# Interface Determinants of a Nanobody Directed Against an *Anoxybacillus* Transcriptional Regulator

## The target and its binding site

The target was a transcriptional regulator from the bacterial genus *Anoxybacillus*, a type of protein that controls gene expression; the chain studied may be only one domain of it.

Target sequence: MKFASKSEEIKFYVLEFLADGQEHSREEIKEYVMKRASHSDFTEGTFAGSLYDLAQRKKIESVRRGVYRINDIRNQDAHHKDYDPQKETLHDKCVAILNNTIKELRQTANEIDILDVSQEDLRLITQIKEVISSLQRHIQSFEK

The site combined a greasy helical surface with charged and polar surroundings. Helical residues F12, L15, F17 and A19 supplied most of the hydrophobic area, with the acidic residues E16 and D20 among them and the basic R36 on another helix. Beside them lay I70, in a strand, and the loop residues D72 and I73.

The binder was a nanobody, a single antibody domain that contacts its target through three loops (CDR1, CDR2 and CDR3) and parts of its framework. Numbering here is sequential along each chain.

Starting binder sequence: EVQLVESGGGLVQAGGSLRLSCVASGIGFNLLLVAWYRQPPGNERDWVATIGPPTTRYADSVKGRFTVSRDNAKNTLYLQMNSLEPEDTATYYCWDIPLNIWGQGTLVTVSS

Backbone model:
Amino acid sequence: MKFASKSEEIKFYVLEFLADGQEHSREEIKEYVMKRASHSDFTEGTFAGSLYDLAQRKKIESVRRGVYRINDIRNQDAHHKDYDPQKETLHDKCVAILNNTIKELRQTANEIDILDVSQEDLRLITQIKEVISSLQRHIQSFEK
Amino acid sequence: EVQLVESGGGLVQAGGSLRLSCVASGIGFNLLLVAWYRQPPGNERDWVATIGPPTTRYADSVKGRFTVSRDNAKNTLYLQMNSLEPEDTATYYCWDIPLNIWGQGTLVTVSS
């Protein structure tokens, strides 16, 4: 797997290791990441910063000094809207933008349809629907 | 938004097998880092397995009996459960970890 940065690679493997929901020491986490990461030459600062970022985003929690656990297992299903993984890759960020654009285009097309429909409006609605279909095909292509 | 939908649960006798599916629906992402969890009646959710390239990890209680696989063409993860025991009775959930999205769950009941 290819990652956009050392920090993103570290975060992925931290989450993978902590996905078991158990408490793990910082040292155990670091050893796991070092065995898996393509660039095991990351600095202590980059590793510490990656853990800090995951904790700030509430993906993991420090249950006590030097011991971590994944945070989102229990009653946090309602918090997924505040979750923002798109900082990790340009691909994910672009896909999220495209999905939101599709949503807004559909809303706009439906509102025009309700209020006042001219021949020019019908052509525009048709073109918007074609654009939405094209964006959906491109999103699918990006998933390869 | 991405939604996860589990399916394939049901009633099965001890020793039997079931295959669960987890499908990402809506405008989608690849299911890159996903865990299966289960919630026995009256208990908290327990980890079952995690799939993320290049590895798959399993809880000790299911190792050798359960297998996770991926069908990239269908954007679907599977949990193959063999040699089921009454203790495997639970609602099974898939969890997209980076997106922090859980499915609604599918109930598996294993009778003796």

In the starting complex, binder L33 (CDR1) lay against F12, L15 and E16. Binder R57 (CDR2) formed a salt bridge with D20 and hydrogen-bonded to the backbone of E16 and F17. In CDR3, W95 covered I70, D72 and I73, I97 sat on L15 and A19, and N100 hydrogen-bonded to D72. The framework residues Y37, W47 and W102 completed the contact.

All structures and verdicts below were calculated by computer; nothing was measured at the bench. Each variant was compared with the parent sequence, meaning the best design up to that point.

## CDR1 and the loops beside it

Within the binder, the F29Y change was predicted not to alter its affinity for the target appreciably, and the parent sequence was retained. Residue 29, in CDR1, touched no target residue as either phenylalanine or tyrosine. The modelled pose moved, and W95, N100 and W102 lost contacts with D72. The contacts do not explain why the ranking held despite those losses.

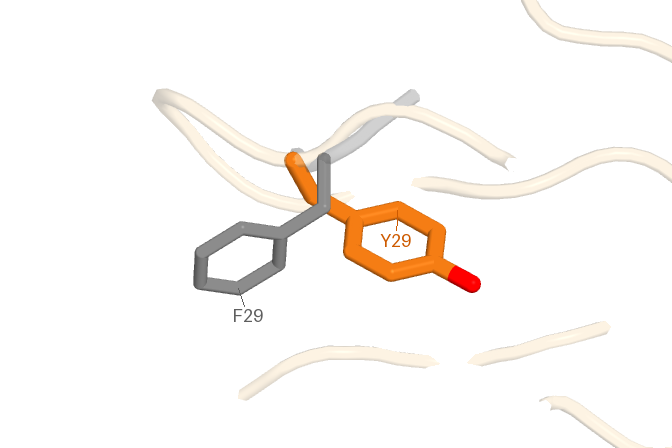
Close-up of F29Y, with the old side chain in gray and the new one in orange; any target residue would be blue, but none is close enough to be drawn. In every panel, a dashed line is a polar contact in that particular model; some don't hold up in repeat predictions, and the text doesn't count them.

Looking at L33F + G52P + P54Q + R57N, the predicted binding verdict was strongly unfavorable, and the parent sequence stood. In the parent, L33 lay on F12, L15 and E16, G52 and P54 made only marginal contacts in CDR2, and R57 paired with D20. The variant had no reliably predicted pose, so its new contacts could not be read. Asparagine, being uncharged, could not have kept the salt bridge to D20, but the share of each mutation in the failure is unknown.

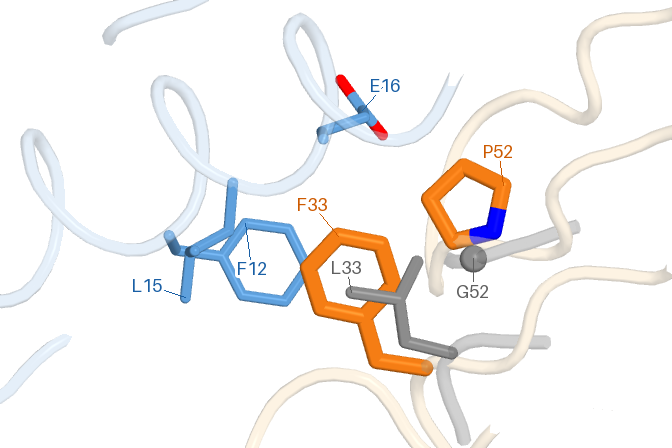
Close-up of L33F and G52P, with target residues F12, L15 and E16.

The I27F + R57Y + N100H + I101N variant looked, by prediction, like a far worse binder than the parent sequence, which was kept. I27 (CDR1) and I101 (CDR3) had made no lasting target contact, whereas R57 had held D20 and N100 had hydrogen-bonded to D72. The model again gave no trustworthy placement. R57Y removed a positive charge facing D20, which may have contributed, although the four mutations cannot be separated.

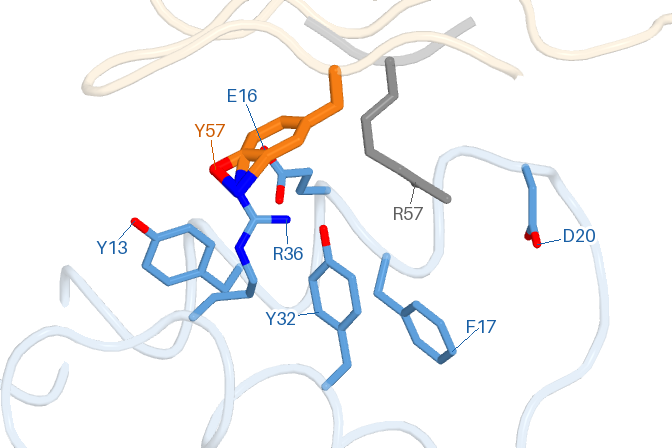
Close-up of R57Y, with target residues Y13, E16, F17, D20, Y32 and R36.

## CDR3 against the hydrophobic helix, with CDR2 alongside

In our computational screen, I97W was predicted to weaken binding severely, so the parent sequence was unchanged. I97, in CDR3, had rested on L15 and A19. With tryptophan there, the complex could no longer be placed with confidence. Since this was the only mutation, the effect belonged to position 97. The likely reason is size: the much larger tryptophan side chain probably did not fit where isoleucine had.

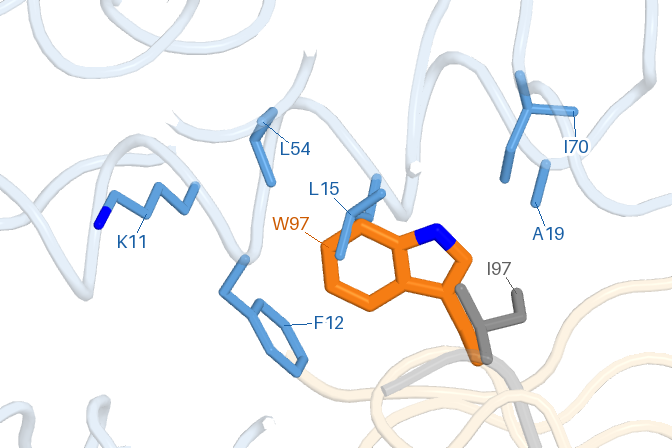
Close-up of I97W, laid onto the earlier design's pose, with target residues K11, F12, L15, A19, L54 and I70.

Engineered into the parent sequence, the G52F + P54G + R57K + N100S mutations were predicted to loosen binding to the target greatly, and they were not carried forward. G52 had only grazed F12 and E16, and P54 had only grazed Y13; R57 and N100 had held D20 and D72. No dependable pose emerged. Lysine preserved the positive charge at position 57, so loss of charge there cannot account for this result, and the contacts single out no culprit.

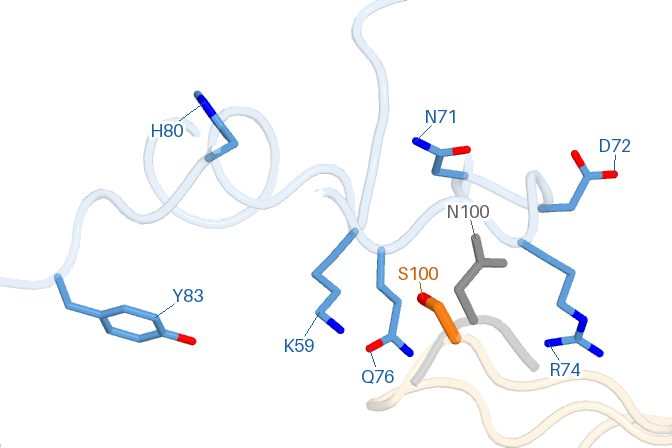
Close-up of N100S, with target residues K59, N71, D72, R74, Q76, H80 and Y83.

Within the binder, the L99R change was predicted to increase its affinity for the target, and this variant became the new parent sequence. Residue 99, in CDR3, made no lasting target contact before or after the mutation, so the contact pattern does not explain the gain. One tentative inference is that a greasy leucine without a target partner was better replaced.

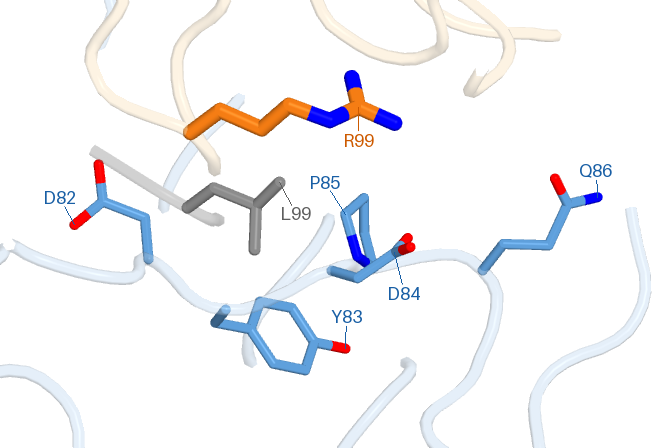
Close-up of L99R, with target residues D82, Y83, D84, P85 and Q86.

Looking at G52P + W95F + P98Y + R99V, the predicted binding verdict was strongly unfavorable, and the parent sequence remained in place. The pose shifted. W95 had covered I70 and I73, but F95 touched nothing on the target. Y98 gained a hydrogen bond from its own backbone to K59, a loop residue, and I97 gained contact with A19. Elsewhere, Y37 lost its hydrogen bond to the backbone of G21, and P53 lost M1. Phenylalanine offers a smaller aromatic surface than tryptophan, which may have mattered, but the mutations were made together.

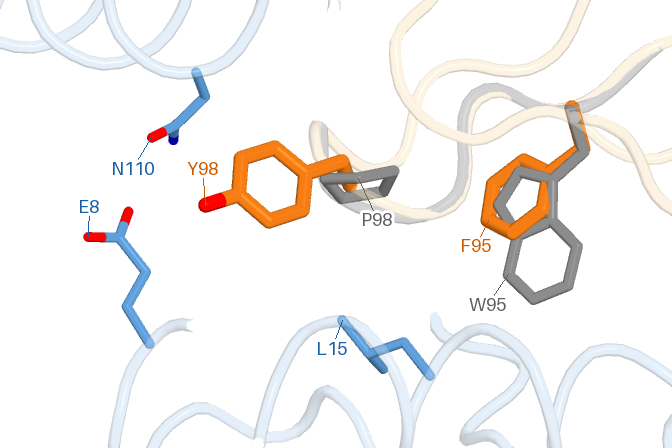
Close-up of P98Y and W95F, with the old binder laid onto the new pose and target residues E8, L15 and N110.

## CDR2 against the helices

The G52W variant looked, by prediction, like a worse binder than the parent sequence, and was set aside. Glycine at position 52 of CDR2 had made only slight contact with F12 and E16. Tryptophan reached M1, F12, Y13 and E16 and hydrogen-bonded to Y13, while I97 gained A19. The pose moved, however: Y37 lost I73, P53 lost M1, and T55 lost its hydrogen bond to E16. The bulky side chain probably made its new contacts at the expense of neighboring ones.

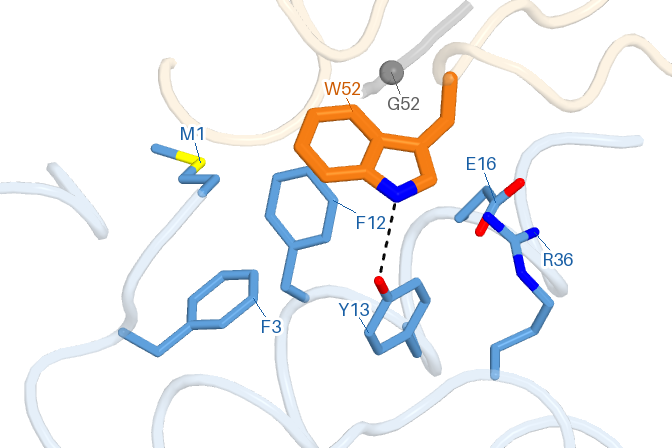
Close-up of G52W, with target residues M1, F3, F12, Y13, E16 and R36.

In our computational screen, L32I + G52Y + T55I + R57L was predicted to weaken binding drastically, and the parent sequence was kept. L32 and G52 had made minor contacts, T55 had hydrogen-bonded to E16, and R57 had engaged the E16 and F17 backbone, the side chains of F17 and Y32, and the charge of D20. The variant's pose was too uncertain to interpret. Isoleucine and leucine cannot replace the side-chain hydrogen bonds of threonine and arginine, a plausible though unisolated cause.

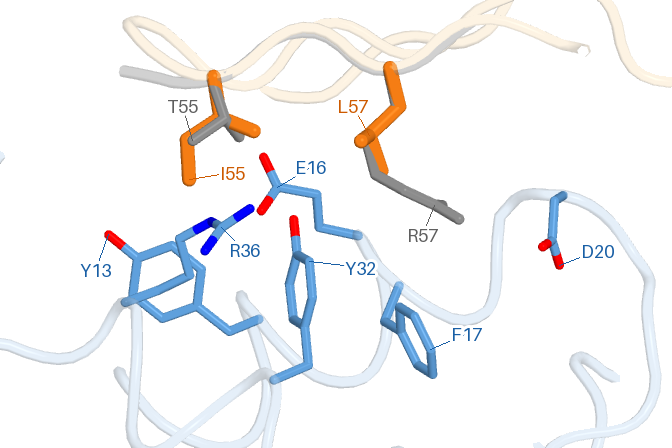
Close-up of R57L and T55I, laid onto the earlier design's pose, with target residues Y13, E16, F17, D20, Y32 and R36.

## The tip of CDR3

Engineered into the parent sequence, the R99G mutation was predicted to preserve binding to the target at about the same level, and the arginine was retained. Neither residue made a lasting target contact, although I97 gained A19 in the variant. Because glycine performed about as well as arginine, the earlier gain from L99R probably did not depend on a positive charge.

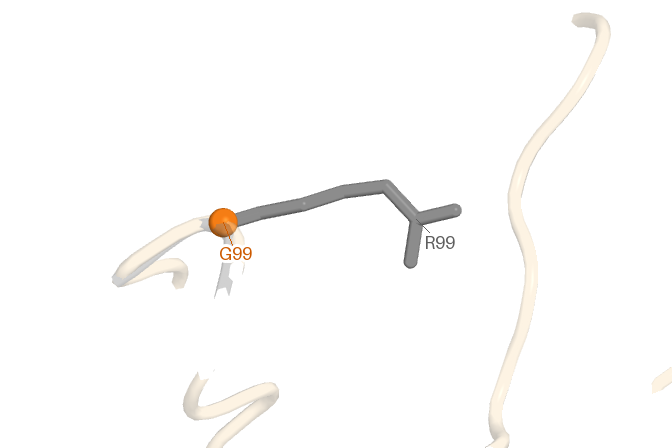
Close-up of R99G, with the old binder laid onto the new pose and no target residue close enough to be drawn.

Within the binder, the I97V change was predicted to increase its affinity for the target, and it was carried into the new parent sequence. Isoleucine had rested on L15 and hydrogen-bonded to K59 through its backbone. Valine kept the backbone bond but lost the contact with L15, and in the shifted pose R57 lost its hydrogen bond to the backbone of E16. The listed contacts therefore do not explain the gain; a slightly smaller side chain may simply have been easier to accommodate.

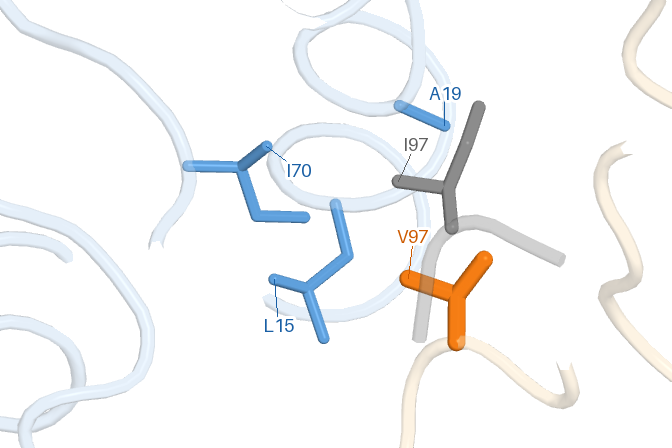
Close-up of I97V, with target residues L15, A19 and I70.

Looking at P98R, the predicted binding verdict was unfavorable, and proline was kept. P98 had only skimmed L15 and K59. Arginine lay against F12 and added a hydrogen bond from its backbone to K59, yet the variant ranked lower after a shift in pose. These contacts do not account for the loss.

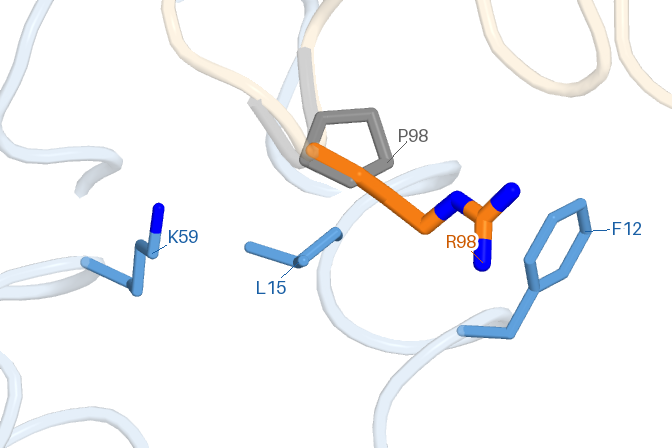
Close-up of P98R, with target residues F12, L15 and K59.

## CDR2 contacts and the D72 anchor

The T50K + P53L + T55Y + R57M variant looked, by prediction, like a far worse binder than the parent sequence, which was left as it was. T50 had sat on A19, P53 on M1 and T55 on E16, while R57 had bridged to D20. No believable arrangement of the complex was obtained. Methionine lacks the charge needed to pair with D20, but with four mutations present this remains only a possible contribution.

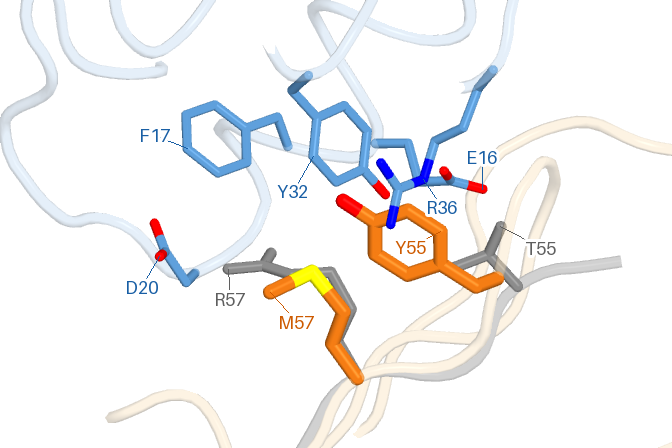
Close-up of T55Y and R57M, laid onto the earlier design's pose, with target residues E16, F17, D20, Y32 and R36.

In our computational screen, N100G was predicted to weaken binding, and asparagine was retained. N100, in CDR3, had lain against D72; glycine made only faint contact with D72 and K59, and T55 lost its contact with E16. As a single mutation, this tied the loss to position 100. Glycine has no side chain with which to cover D72, which probably explains at least part of the effect.

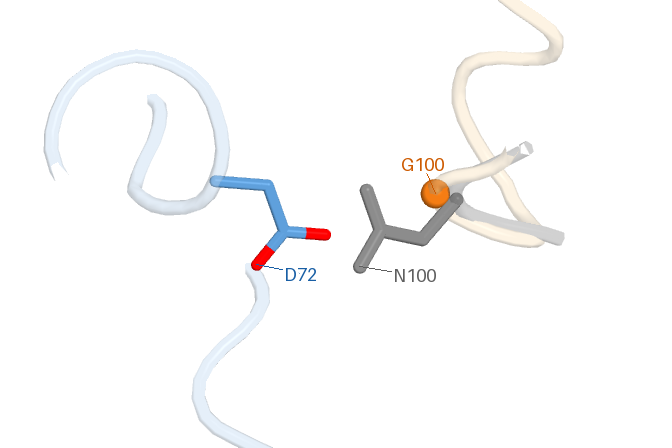
Close-up of N100G, with the old binder laid onto the new pose and target residue D72.

## All three loops around F12 and R36

Engineered into the parent sequence, the N30D + P53L + P54D + P98R mutations were predicted to tighten binding to the target, and together they formed the new parent sequence. L53 reached M1, F3 and F12, where P53 had touched only M1, and R98 lay against F12. The pose shifted so that L32 also met F12 and W102 met Q76. D30 and D54 made no lasting target contact. Added hydrophobic contact through L53 is a reasonable inference for part of the gain, but no single mutation can be credited, and P98R alone had been unfavorable.

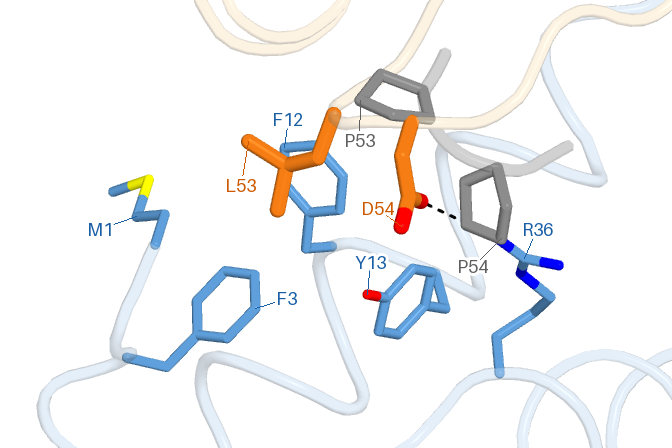
Close-up of P53L and P54D, with target residues M1, F3, F12, Y13 and R36.

Within the binder, the T55W change was predicted to decrease its affinity for the target, and threonine was kept. T55, in CDR2, had hydrogen-bonded to R36 and lain against it. Tryptophan touched E16, Y32 and R36, and R98 gained a backbone hydrogen bond to K59. In return, R57 lost its contacts with F17, and W102 lost its hydrogen bond to the backbone of D72. The larger side chain probably disturbed more than it added.

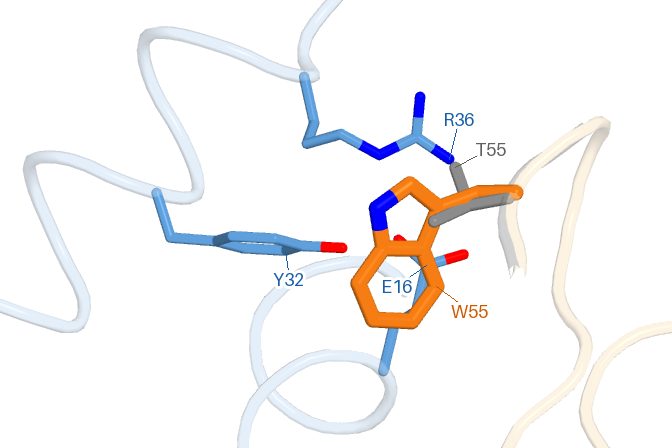
Close-up of T55W, with the old binder laid onto the new pose and target residues E16, Y32 and R36.

Looking at D54R, the predicted binding verdict was neutral, and aspartate was retained. Residue 54, in CDR2, had no lasting target contact in either form, though the pose shifted. Reversing the charge made little difference, probably because the side chain had no firm partner on the target.

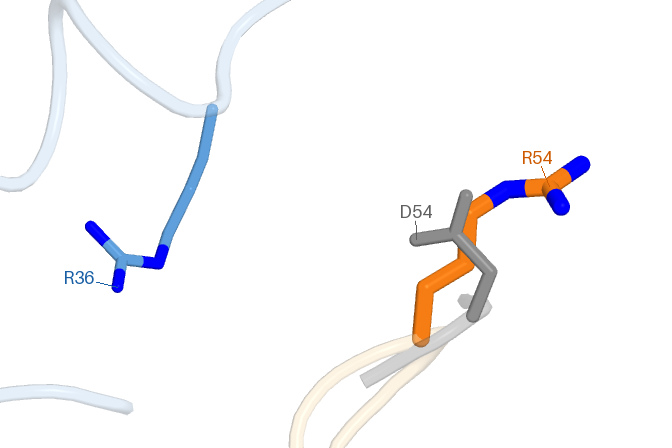
Close-up of D54R, with target residue R36.

The I27F + L32Y + G52T + R57H variant looked, by prediction, like neither a better nor a worse binder than the parent sequence, which was retained. H57 lost the salt bridge to D20 but hydrogen-bonded to E16 and Y32. T52 met F12 and E16, Y32 of the binder kept L32's contacts with M1 and F12, and T55 gained a hydrogen bond to E16. Meanwhile, L53 lost F3 and F12. Gains and losses may have offset one another, so the variant does not show that R57H alone would be harmless.

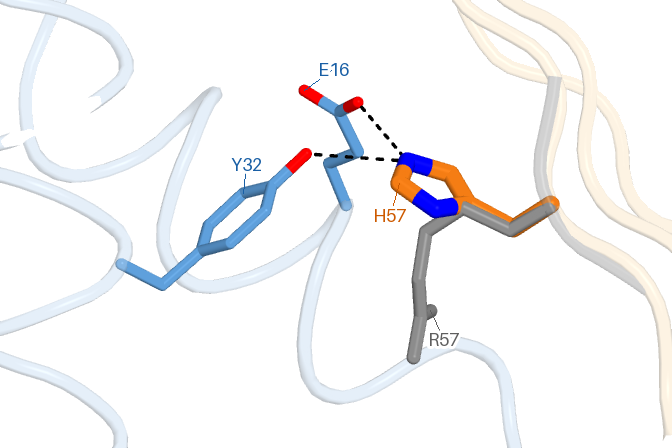
Close-up of R57H, with the old binder laid onto the new pose and target residues E16 and Y32.

## The final complex

The best design was therefore the parent sequence carrying N30D, P53L, P54D, I97V, P98R and L99R. It was predicted to bind far better than the starting binder, in a confidently modelled pose.

Final binder sequence: EVQLVESGGGLVQAGGSLRLSCVASGIGFDLLLVAWYRQPPGNERDWVATIGLDTTRYADSVKGRFTVSRDNAKNTLYLQMNSLEPEDTATYYCWDVRRNIWGQGTLVTVSS

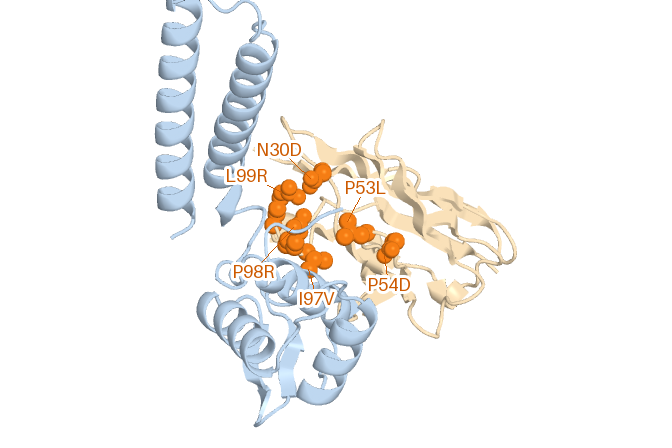
The whole final complex, with the target in pale blue, the binder in pale orange, and the side chains that differ from the start shown as orange spheres.

## What this target asks of a binder

The predictions favored a binder that covered the greasy helix while holding the polar groups around it. In the final model, L32, L33 and L53 supplied hydrophobic side chains around F12, with L53 also reaching M1 and F3. W95 covered I70 and I73. These positions appear to suit greasy or aromatic residues, although L33 and W95 were changed only in combinations.

Polar anchoring came from R57, which met D20, E16 and F17, and from N100, which met D72. The case for asparagine at position 100 was the clearer one, because glycine alone weakened predicted binding. Arginine at position 57 had the richest contacts, but its replacements always came with other mutations, and one set containing histidine ranked level. Y37 and W102 added hydrogen bonds to the target backbone and were never varied.

Size mattered where the loops met the helices. Position 97 favored compact valine over isoleucine and rejected tryptophan. Tryptophan was also unfavorable at positions 52 and 55, where glycine and threonine were retained; threonine at position 52 was tolerated within one combination. New contacts made by a bulky side chain were thus no guarantee of a better prediction.

At position 99, arginine was favored over leucine, and glycine served about as well as arginine. Position 98 depended on its surroundings: arginine was unfavorable alone but was accepted alongside N30D, P53L and P54D. The predictions therefore favor keeping the D72 anchor, filling the F12 surface from CDR1 and CDR2, and avoiding tryptophan at positions 52, 55 and 97.